# Reshaping a nanobody against the Aeropyrum nickel responsive regulator

The surface that this nanobody covered on the nickel responsive regulator from Aeropyrum was a helical stretch and the strand beside it. The helical part mixed charged and polar side chains with small nonpolar ones, while the strand offered a leucine, a tyrosine and a histidine. All structures and binding outcomes described here are computed predictions, with no experimental measurements behind them.

Target sequence: MVTVVSVSLPDHLVRKVDRAVEEYGFKSRSDLIKTALQTFLEDEDNKSSGSYRLIVVLSDHKSSPYVDKNIVGLIHSYSEELIALYHQILQGPYCITIAVVGGKDDWRTIVKKLRSLSGVLSVQSLPV

Starting nanobody: QVQLQESGGGLVAAGGSLRLSCAASGNLSFLLLMGWYRQAPGKERELVASIFYYFFTDYADSVKGRFTISRDNAKNTVYLAMASLKPEDTAVYYCAASPSYDLDLPPSDERQYDYWGQGTQVTVSS

Folding the sequences together gives this model.
């Protein structure tokens, strides 16, 4: 059974979708969108599985001089099983922090709290 | 309950070196923040050096280039290597540690630290 759904997307996003359809071999816009939704929804359903979570934080320590300690302290405080933590100064005022947390950790809460910190530019995560 | 025990203090001539050690014992979580404070007679206690997790070290301006903080995670021990010692470095040196970090306080604030040692005397003779 197939249900037809219509969505409105910004033109620049549609162009990126069309480029990705060609570059990555999807059959159509619908195929790409379905695959992306399946990936996201399966990830949301697996929060109690056992898979580890990789968290990547980009920060600007010039605008917020304590941000990197705040990132590390937050991850450490809210993780029950912190597997690995890595921090590196990038070019300019930017830093990257990479963490692997346990499969039963509430990584969504960790990510949400990280995004609220002053000086954090982006937070990304994926199952590993 | 965590107990901190300093060692390595003593009398040393100006220009000399000492290495302070602080061993943590008891029911330990990972000690996220460890550091050294000092208090000279009649003065307020001041931060000398701190190490946050494995990465971030901070030093008082008066000791930069002469003192080095480090930690041995396998032994839950923090060290302060002190070189080019001056009479002004004479003080009681206190080890401090905490398994937690308060985001509402500056990193150097003494209230960050849950546990404190009894102190070890360092005396630098002229």

Residues are numbered sequentially along each chain, without an antibody numbering scheme. At the start, the binder's CDR1 loop rested on the target's His76, and CDR2 spanned from the helix to the strand at Leu85, Tyr86 and His87. CDR3 lay along the helical stretch from Tyr66 to Gly73. Each trial made one or more swaps in the baseline, the best design up to that point, and was judged against it.

## CDR2 against the helix

Trial 1 changed the binder's phenylalanine 52 to methionine. The ring had rested against the target's Lys69, Val72 and Gly73. What followed for predicted binding was an enhancement, and the variant became the baseline.

Met52 kept Lys69 and Val72 but no longer reached Gly73. A flexible nonpolar chain may have fitted the helix more comfortably than a rigid ring, though the contacts alone did not explain the gain.

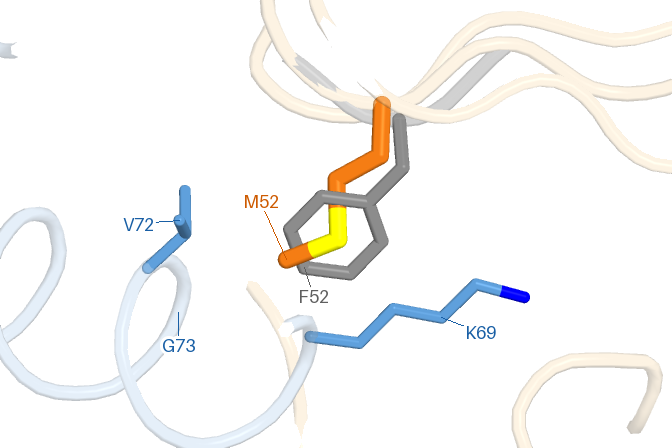
Phenylalanine 52 to methionine, with the old side chain in gray, the new one in orange and the target's Lys69, Val72 and Gly73 in blue. Here and below, any dashes link polar atoms that lie close in one sampled model; a bond that most other predictions lack is treated as absent in the text.

## CDR3 and CDR1 along the helical stretch

Trial 2 changed serine 100 to glycine, at a CDR3 position with no lasting contact with the target. For modelled binding, the swap was inconsequential, and it was not kept. Gly100 made no lasting contact either, so the serine hydroxyl had probably contributed little.

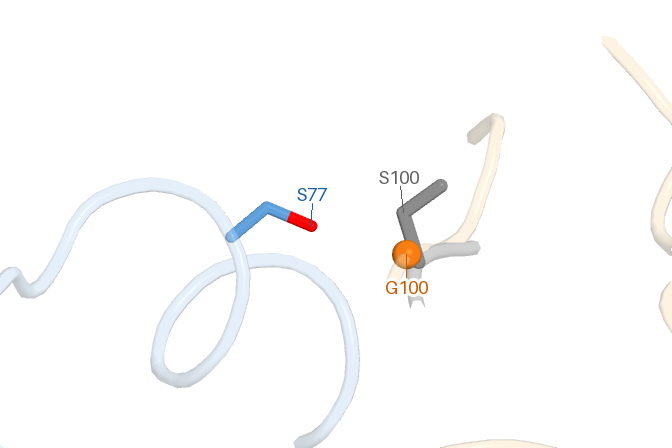
Serine 100 to glycine, shown with the target's Ser77.

Trial 3 combined phenylalanine 30 to leucine, proline 106 to valine and serine 108 to aspartate. Phe30 had leaned on the target's His76, while the other two had no persistent partner. For this variant, the predicted affinity held about steady, and the baseline stayed.

Leu30 still lay against His76 and added a backbone hydrogen bond to it, and the binder's Tyr53 also hydrogen bonded to that histidine. Val106 reached the target's Tyr66, but Asp108 found no partner. New contacts evidently did not guarantee a better prediction.

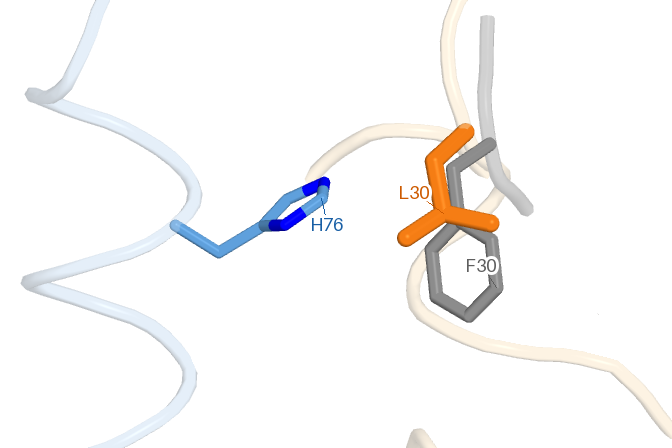
Phenylalanine 30 to leucine, beside the target's His76.

Trial 4 made four CDR3 swaps: serine 100 to glycine, tyrosine 101 to leucine, proline 106 to valine and serine 108 to aspartate. Only Tyr101 had been engaged, lying across the target's Lys69, Asn70 and Gly73 and hydrogen bonding to Asn70. With these swaps, the target was predicted to find the binder a tighter partner, and all four entered the baseline.

Leu101 sat on Gly73 and made a backbone hydrogen bond to the target's Ser77, which Gly100 grazed. Val106 and Asp108 both met Tyr66, and the aspartate hydrogen bonded to it and formed a salt bridge with Lys69. Since Asp108 had been idle in trial 3, removing the bulky tyrosine may have let the loop settle and bring the charges together. No swap could be credited alone.

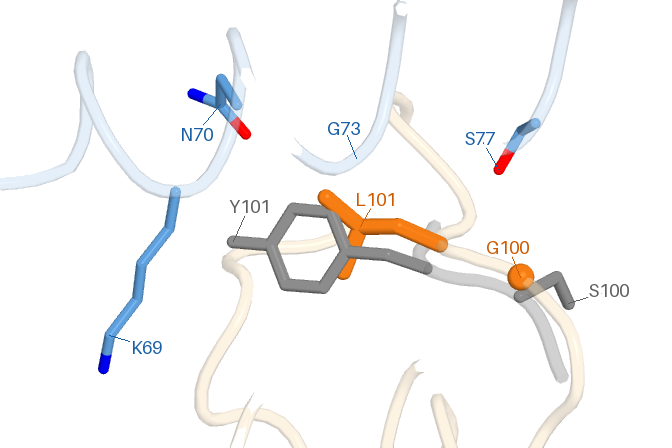
Tyrosine 101 to leucine and serine 100 to glycine, with the target's Lys69, Asn70, Gly73 and Ser77.

## Across the three loops, from helix to strand

Trial 5 changed leucine 32 to isoleucine, phenylalanine 56 to tyrosine and valine 106 to glutamate. Leu32 had touched the target's His76 and Val106 its Tyr66, while Phe56 had nestled among Asp68, Lys69, Val72 and His87. Together, the swaps greatly decreased the binder's predicted affinity and were discarded.

The variant could not be placed reliably on the target, so there were no new contacts to read. An added hydroxyl in a snug site, a charge replacing a nonpolar contact, or altered branching at position 32 could each have been responsible.

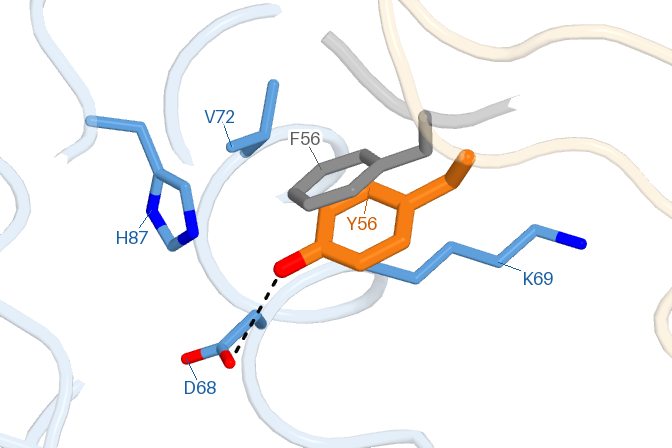
Phenylalanine 56 to tyrosine, among the target's Asp68, Lys69, Val72 and His87.

Trial 6 changed only phenylalanine 30 to leucine, removing the ring that lay against the target's His76. By the model's reckoning, the variant was about as good a binder as the baseline, which remained in place. Leu30 traded the packing for a backbone hydrogen bond to His76, apparently an even exchange.

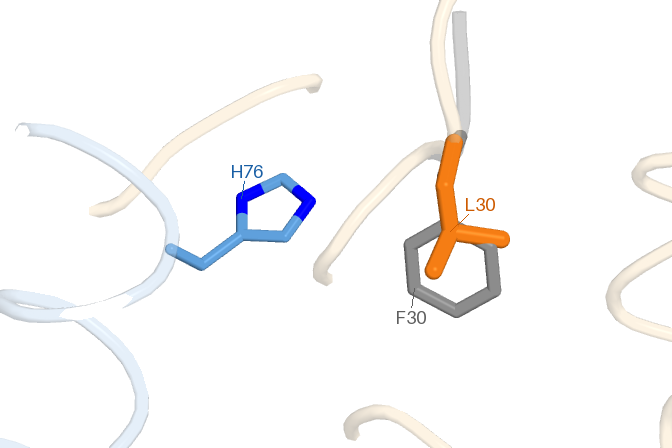
Phenylalanine 30 to leucine, shown with the target's His76.

In trial 7, the binder was changed by tyrosine 54 to aspartate, at a CDR2 position that had no regular contact with the target. No net effect on binding was predicted, and the swap was set aside. Asp54 was equally unengaged, which probably explained why such a different side chain was tolerated.

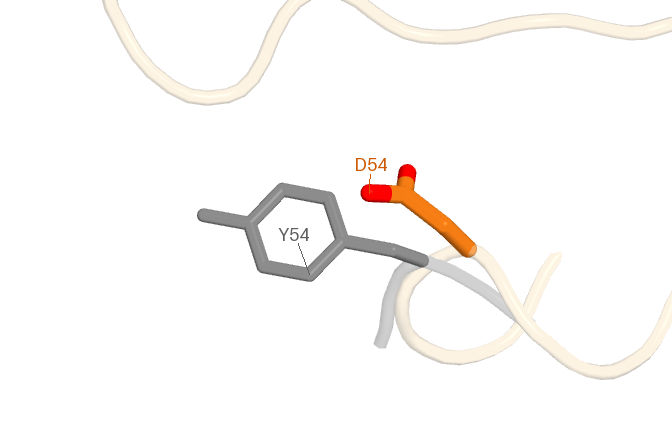
Tyrosine 54 to aspartate, with no target residue close enough to be drawn.

Trial 8 changed phenylalanine 30, phenylalanine 55, phenylalanine 56 and glycine 100 each to leucine. Phe30 had touched the target's His76, and Gly100 had grazed Ser77. Phe55 had covered Val72, Leu85, Tyr86 and His87, next to Phe56 on Asp68, Lys69, Val72 and His87. For predicted binding, the combination was harmful, and it was dropped.

Leu55 lost Val72 and Tyr86, although Leu56 kept the partners of the ring it replaced. Leu30 disengaged, Leu100 pressed on Ser77, and the binder's Tyr53 gained contact with Leu82 and a hydrogen bond to His76. Leucine may have been too small to span helix and strand, but the added bulk at position 100 was another suspect.

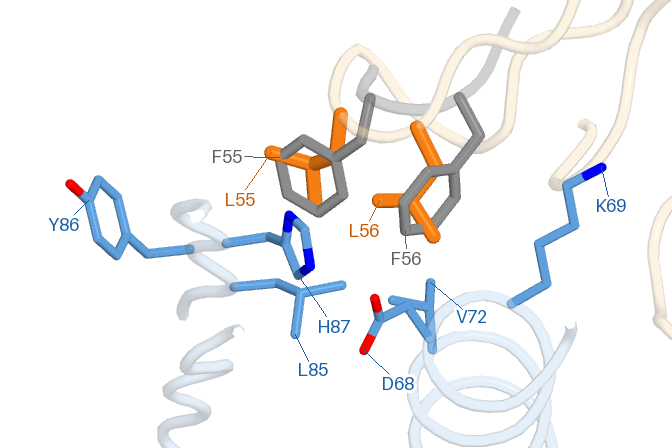
Phenylalanines 55 and 56 to leucine, facing the target's Asp68, Lys69, Val72, Leu85, Tyr86 and His87.

Trial 9 combined phenylalanine 30 to serine, aspartate 58 to glutamate, glycine 100 to isoleucine and leucine 103 to glutamate. The old residues had, in that order, touched the target's His76, formed a salt bridge with Lys69, grazed Ser77, and lain against Asn70 and Leu74. The predicted affinity declined sharply, and none of the swaps was kept.

No trustworthy bound arrangement emerged. A charge against the nonpolar Leu74 was one plausible cost, as were a lengthened salt bridge partner and a branched residue at position 100, but the trial could not separate them.

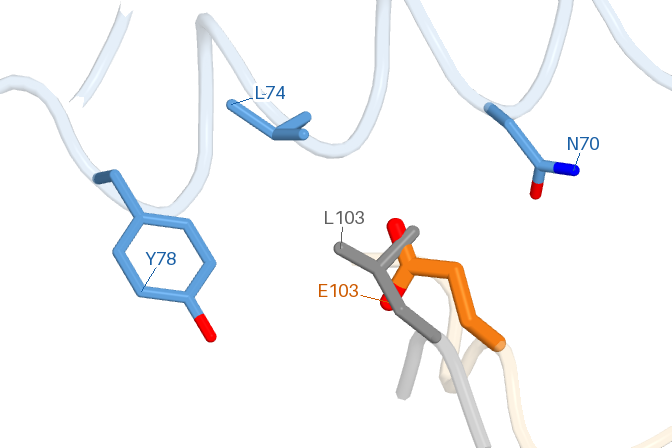
Leucine 103 to glutamate, laid onto the baseline's pose near the target's Asn70, Leu74 and Tyr78.

Trial 10 changed leucine 101 to tyrosine, leucine 103 to proline and aspartate 108 to serine. Leu101 had engaged the target's Gly73 and Ser77, Leu103 its Asn70 and Leu74, and Asp108 its Tyr66 and Lys69. The target was expected to find this variant a looser partner, so the baseline stood.

Tyr101 returned to Lys69 and Asn70 without the bond to Ser77, Pro103 only skimmed Asn70, and Ser108 held nothing. The loss probably reflected CDR3 giving up polar and nonpolar contacts together.

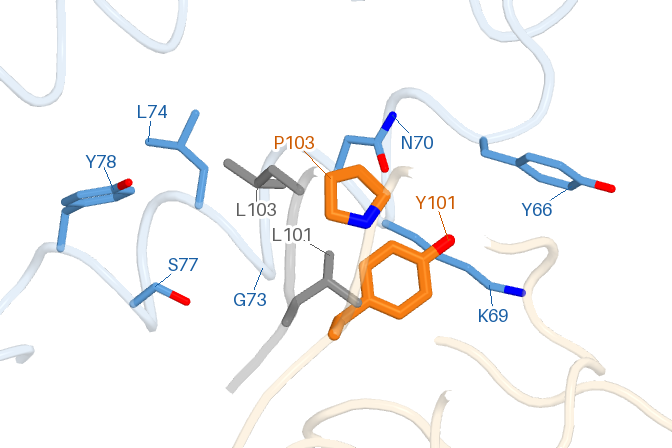
Leucine 101 to tyrosine and leucine 103 to proline, along the target's helical stretch from Tyr66 to Tyr78.

## CDR1 near the target's His76

Trial 11 changed leucine 28 to methionine, phenylalanine 30 to leucine and leucine 33 to glycine. Of these, only Phe30 had consistently touched the target, at His76. The swaps increased the binder's modelled affinity, and all three joined the baseline.

Met28 and Gly33 stayed out of contact, while the Leu30 backbone and Tyr53 hydrogen bonded to His76. The binder's Leu32 now reached Gly73, and Leu101 took over Asn70 from Leu103. Because the swap at position 30 had been neutral alone, the gain probably needed one or both of the others, perhaps through a change in how the loops sat.

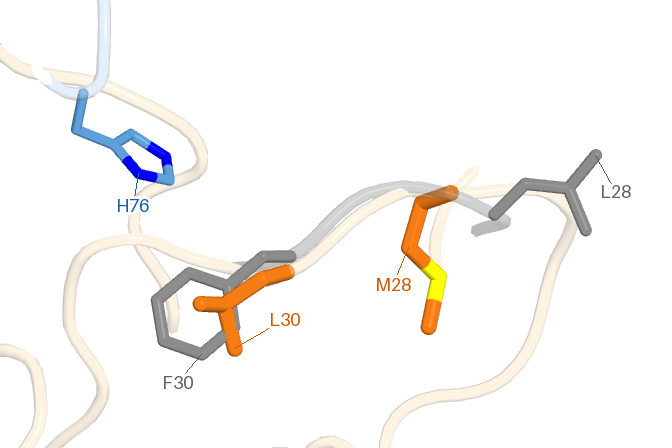
Phenylalanine 30 to leucine and leucine 28 to methionine, with the target's His76.

## CDR3 and its neighbors, from the target's Tyr66 to Tyr78

Trial 12 changed aspartate 108 to serine. The aspartate had lain against the target's Tyr66 and paired with Lys69. By the model's reckoning, this was a far weaker binder than the baseline, and it was not kept.

The model found no dependable placement for it. With the swap isolated, the lost salt bridge was the likeliest cause. Earlier designs had docked with Ser108, however, so the reliance on aspartate seemed to belong to this remodelled set of loops.

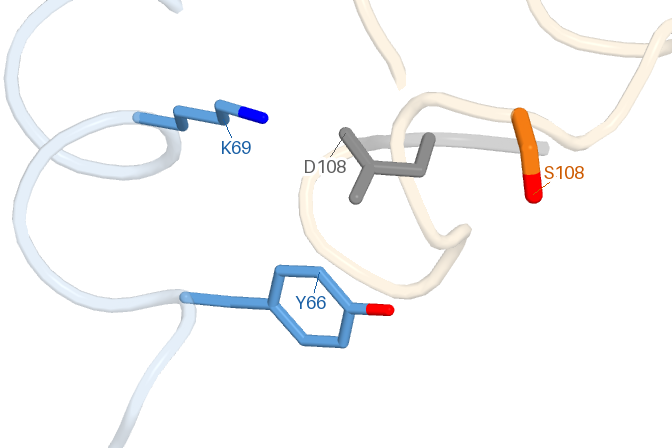
Aspartate 108 to serine, laid onto the baseline's pose beside the target's Tyr66 and Lys69.

In trial 13, the binder was changed by glycine 100 to arginine, where the glycine had lightly brushed the target's His76 and Ser77. A severe impairment of binding was predicted, and glycine stayed.

The bound position was again uncertain. A long, charged side chain probably had no room so close to the helix. This fitted the earlier pattern, in which serine and glycine were interchangeable while leucine and isoleucine appeared only in poorer variants.

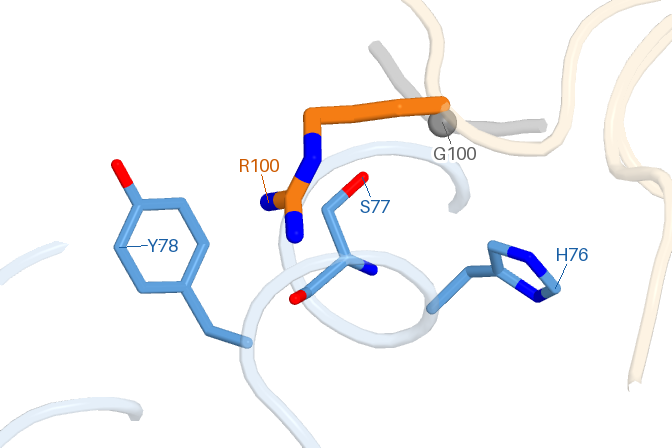
Glycine 100 to arginine, laid onto the baseline's pose by the target's His76, Ser77 and Tyr78.

Trial 14 combined leucine 101 to methionine, leucine 103 to isoleucine and aspartate 108 to histidine. Leu101 had engaged the target's Asn70, Gly73 and Ser77, Leu103 its Leu74 and Tyr78, and Asp108 its Tyr66 and Lys69. For computed binding, the set was very harmful, and it was discarded.

Met101 touched only Lys69, Ile103 made glancing contact with Asn70 and Leu74, and His108 had no partner. The binder's Pro107 also lost Asn70. Given trial 12, removing the negative charge might have been enough, so the two conservative swaps could not be judged separately.

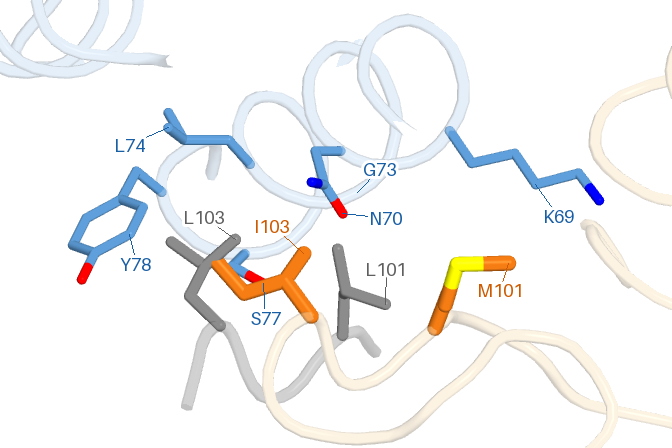
Leucine 101 to methionine and leucine 103 to isoleucine, with the target's Lys69, Asn70, Gly73, Leu74, Ser77 and Tyr78.

Trial 15 changed leucine 32 to tyrosine, glycine 100 to proline, leucine 101 to phenylalanine and valine 106 to isoleucine. Leu32 had rested on the target's Gly73 and His76, and Gly100 had brushed His76 and Ser77. Leu101 had met Asn70, Gly73 and Ser77, and Val106 had met Tyr66. The predicted affinity fell steeply, leaving the baseline unchanged.

No credible complex was obtained. Two new rings near Gly73 may have crowded the helix, or proline may have distorted CDR3.

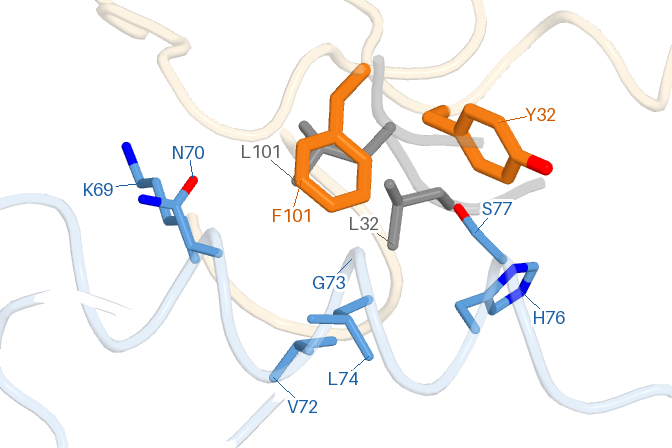
Leucine 101 to phenylalanine and leucine 32 to tyrosine, facing the target's helix from Lys69 to Ser77.

Trial 16 changed proline 107 to glutamine. The proline had sat against the target's Tyr66, Lys69 and Asn70. The target was predicted to find this variant a much looser partner, and the swap was not kept.

Gln107 retained Tyr66 and Lys69 and even hydrogen bonded to Asn70. Elsewhere, though, the binder's Leu103 left Leu74 and Val106 left Tyr66. The proline ring had probably held the loop in a shape that served its neighbors.

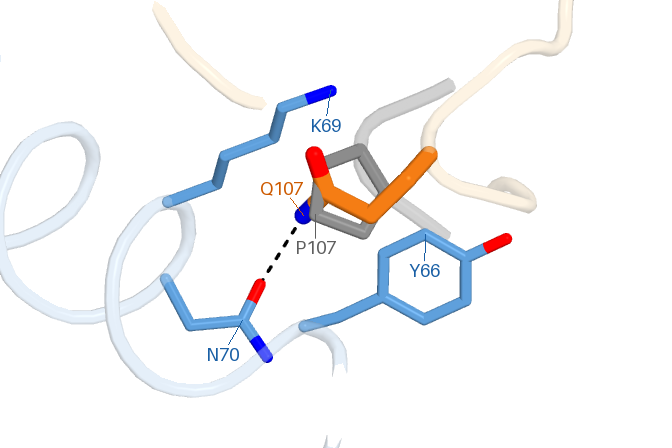
Proline 107 to glutamine, with the target's Tyr66, Lys69 and Asn70.

## The whole interface

The best design came from trial 11 and carried Met28, Leu30, Gly33, Met52, Gly100, Leu101, Val106 and Asp108. It was predicted to bind far better than the starting nanobody, with a confidently modelled interface.

Best design: QVQLQESGGGLVAAGGSLRLSCAASGNMSLLLGMGWYRQAPGKERELVASIMYYFFTDYADSVKGRFTISRDNAKNTVYLAMASLKPEDTAVYYCAASPGLDLDLVPDDERQYDYWGQGTQVTVSS

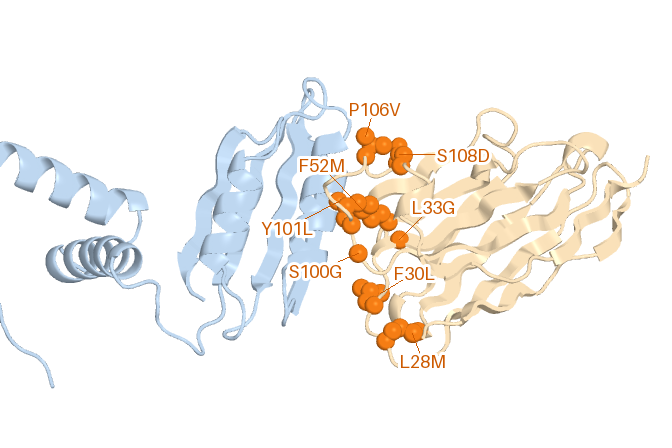
The whole complex, with the target in pale blue, the binder in pale orange and the side chains that differ from the start as orange spheres.

The predictions favored a binder that flanked the target's Lys69 with negative charge, from Asp58 and Asp108, and covered the surrounding surface with nonpolar side chains. Single swaps gave the firmest support to aspartate at 108, proline at 107, methionine at 52 and a small residue at 100.

Combined swaps and modelled contacts suggested keeping phenylalanines at 55 and 56 across the target's Val72 and strand, leucines at 32, 101 and 103 along its helix, and valine at 106 on its Tyr66. Hydrogen bonds to the target's His76 came from Tyr53 and the backbones of Leu30 and Pro99, while the Leu101 backbone held Ser77. Position 54 tolerated aspartate, and position 30 accepted phenylalanine or leucine.

The predictions argued most clearly against arginine at 100, removing the charge at 108 and replacing the proline at 107. More tentatively, they disfavored large rings near the target's Gly73 and glutamate in place of the nonpolar residues at 103 and 106.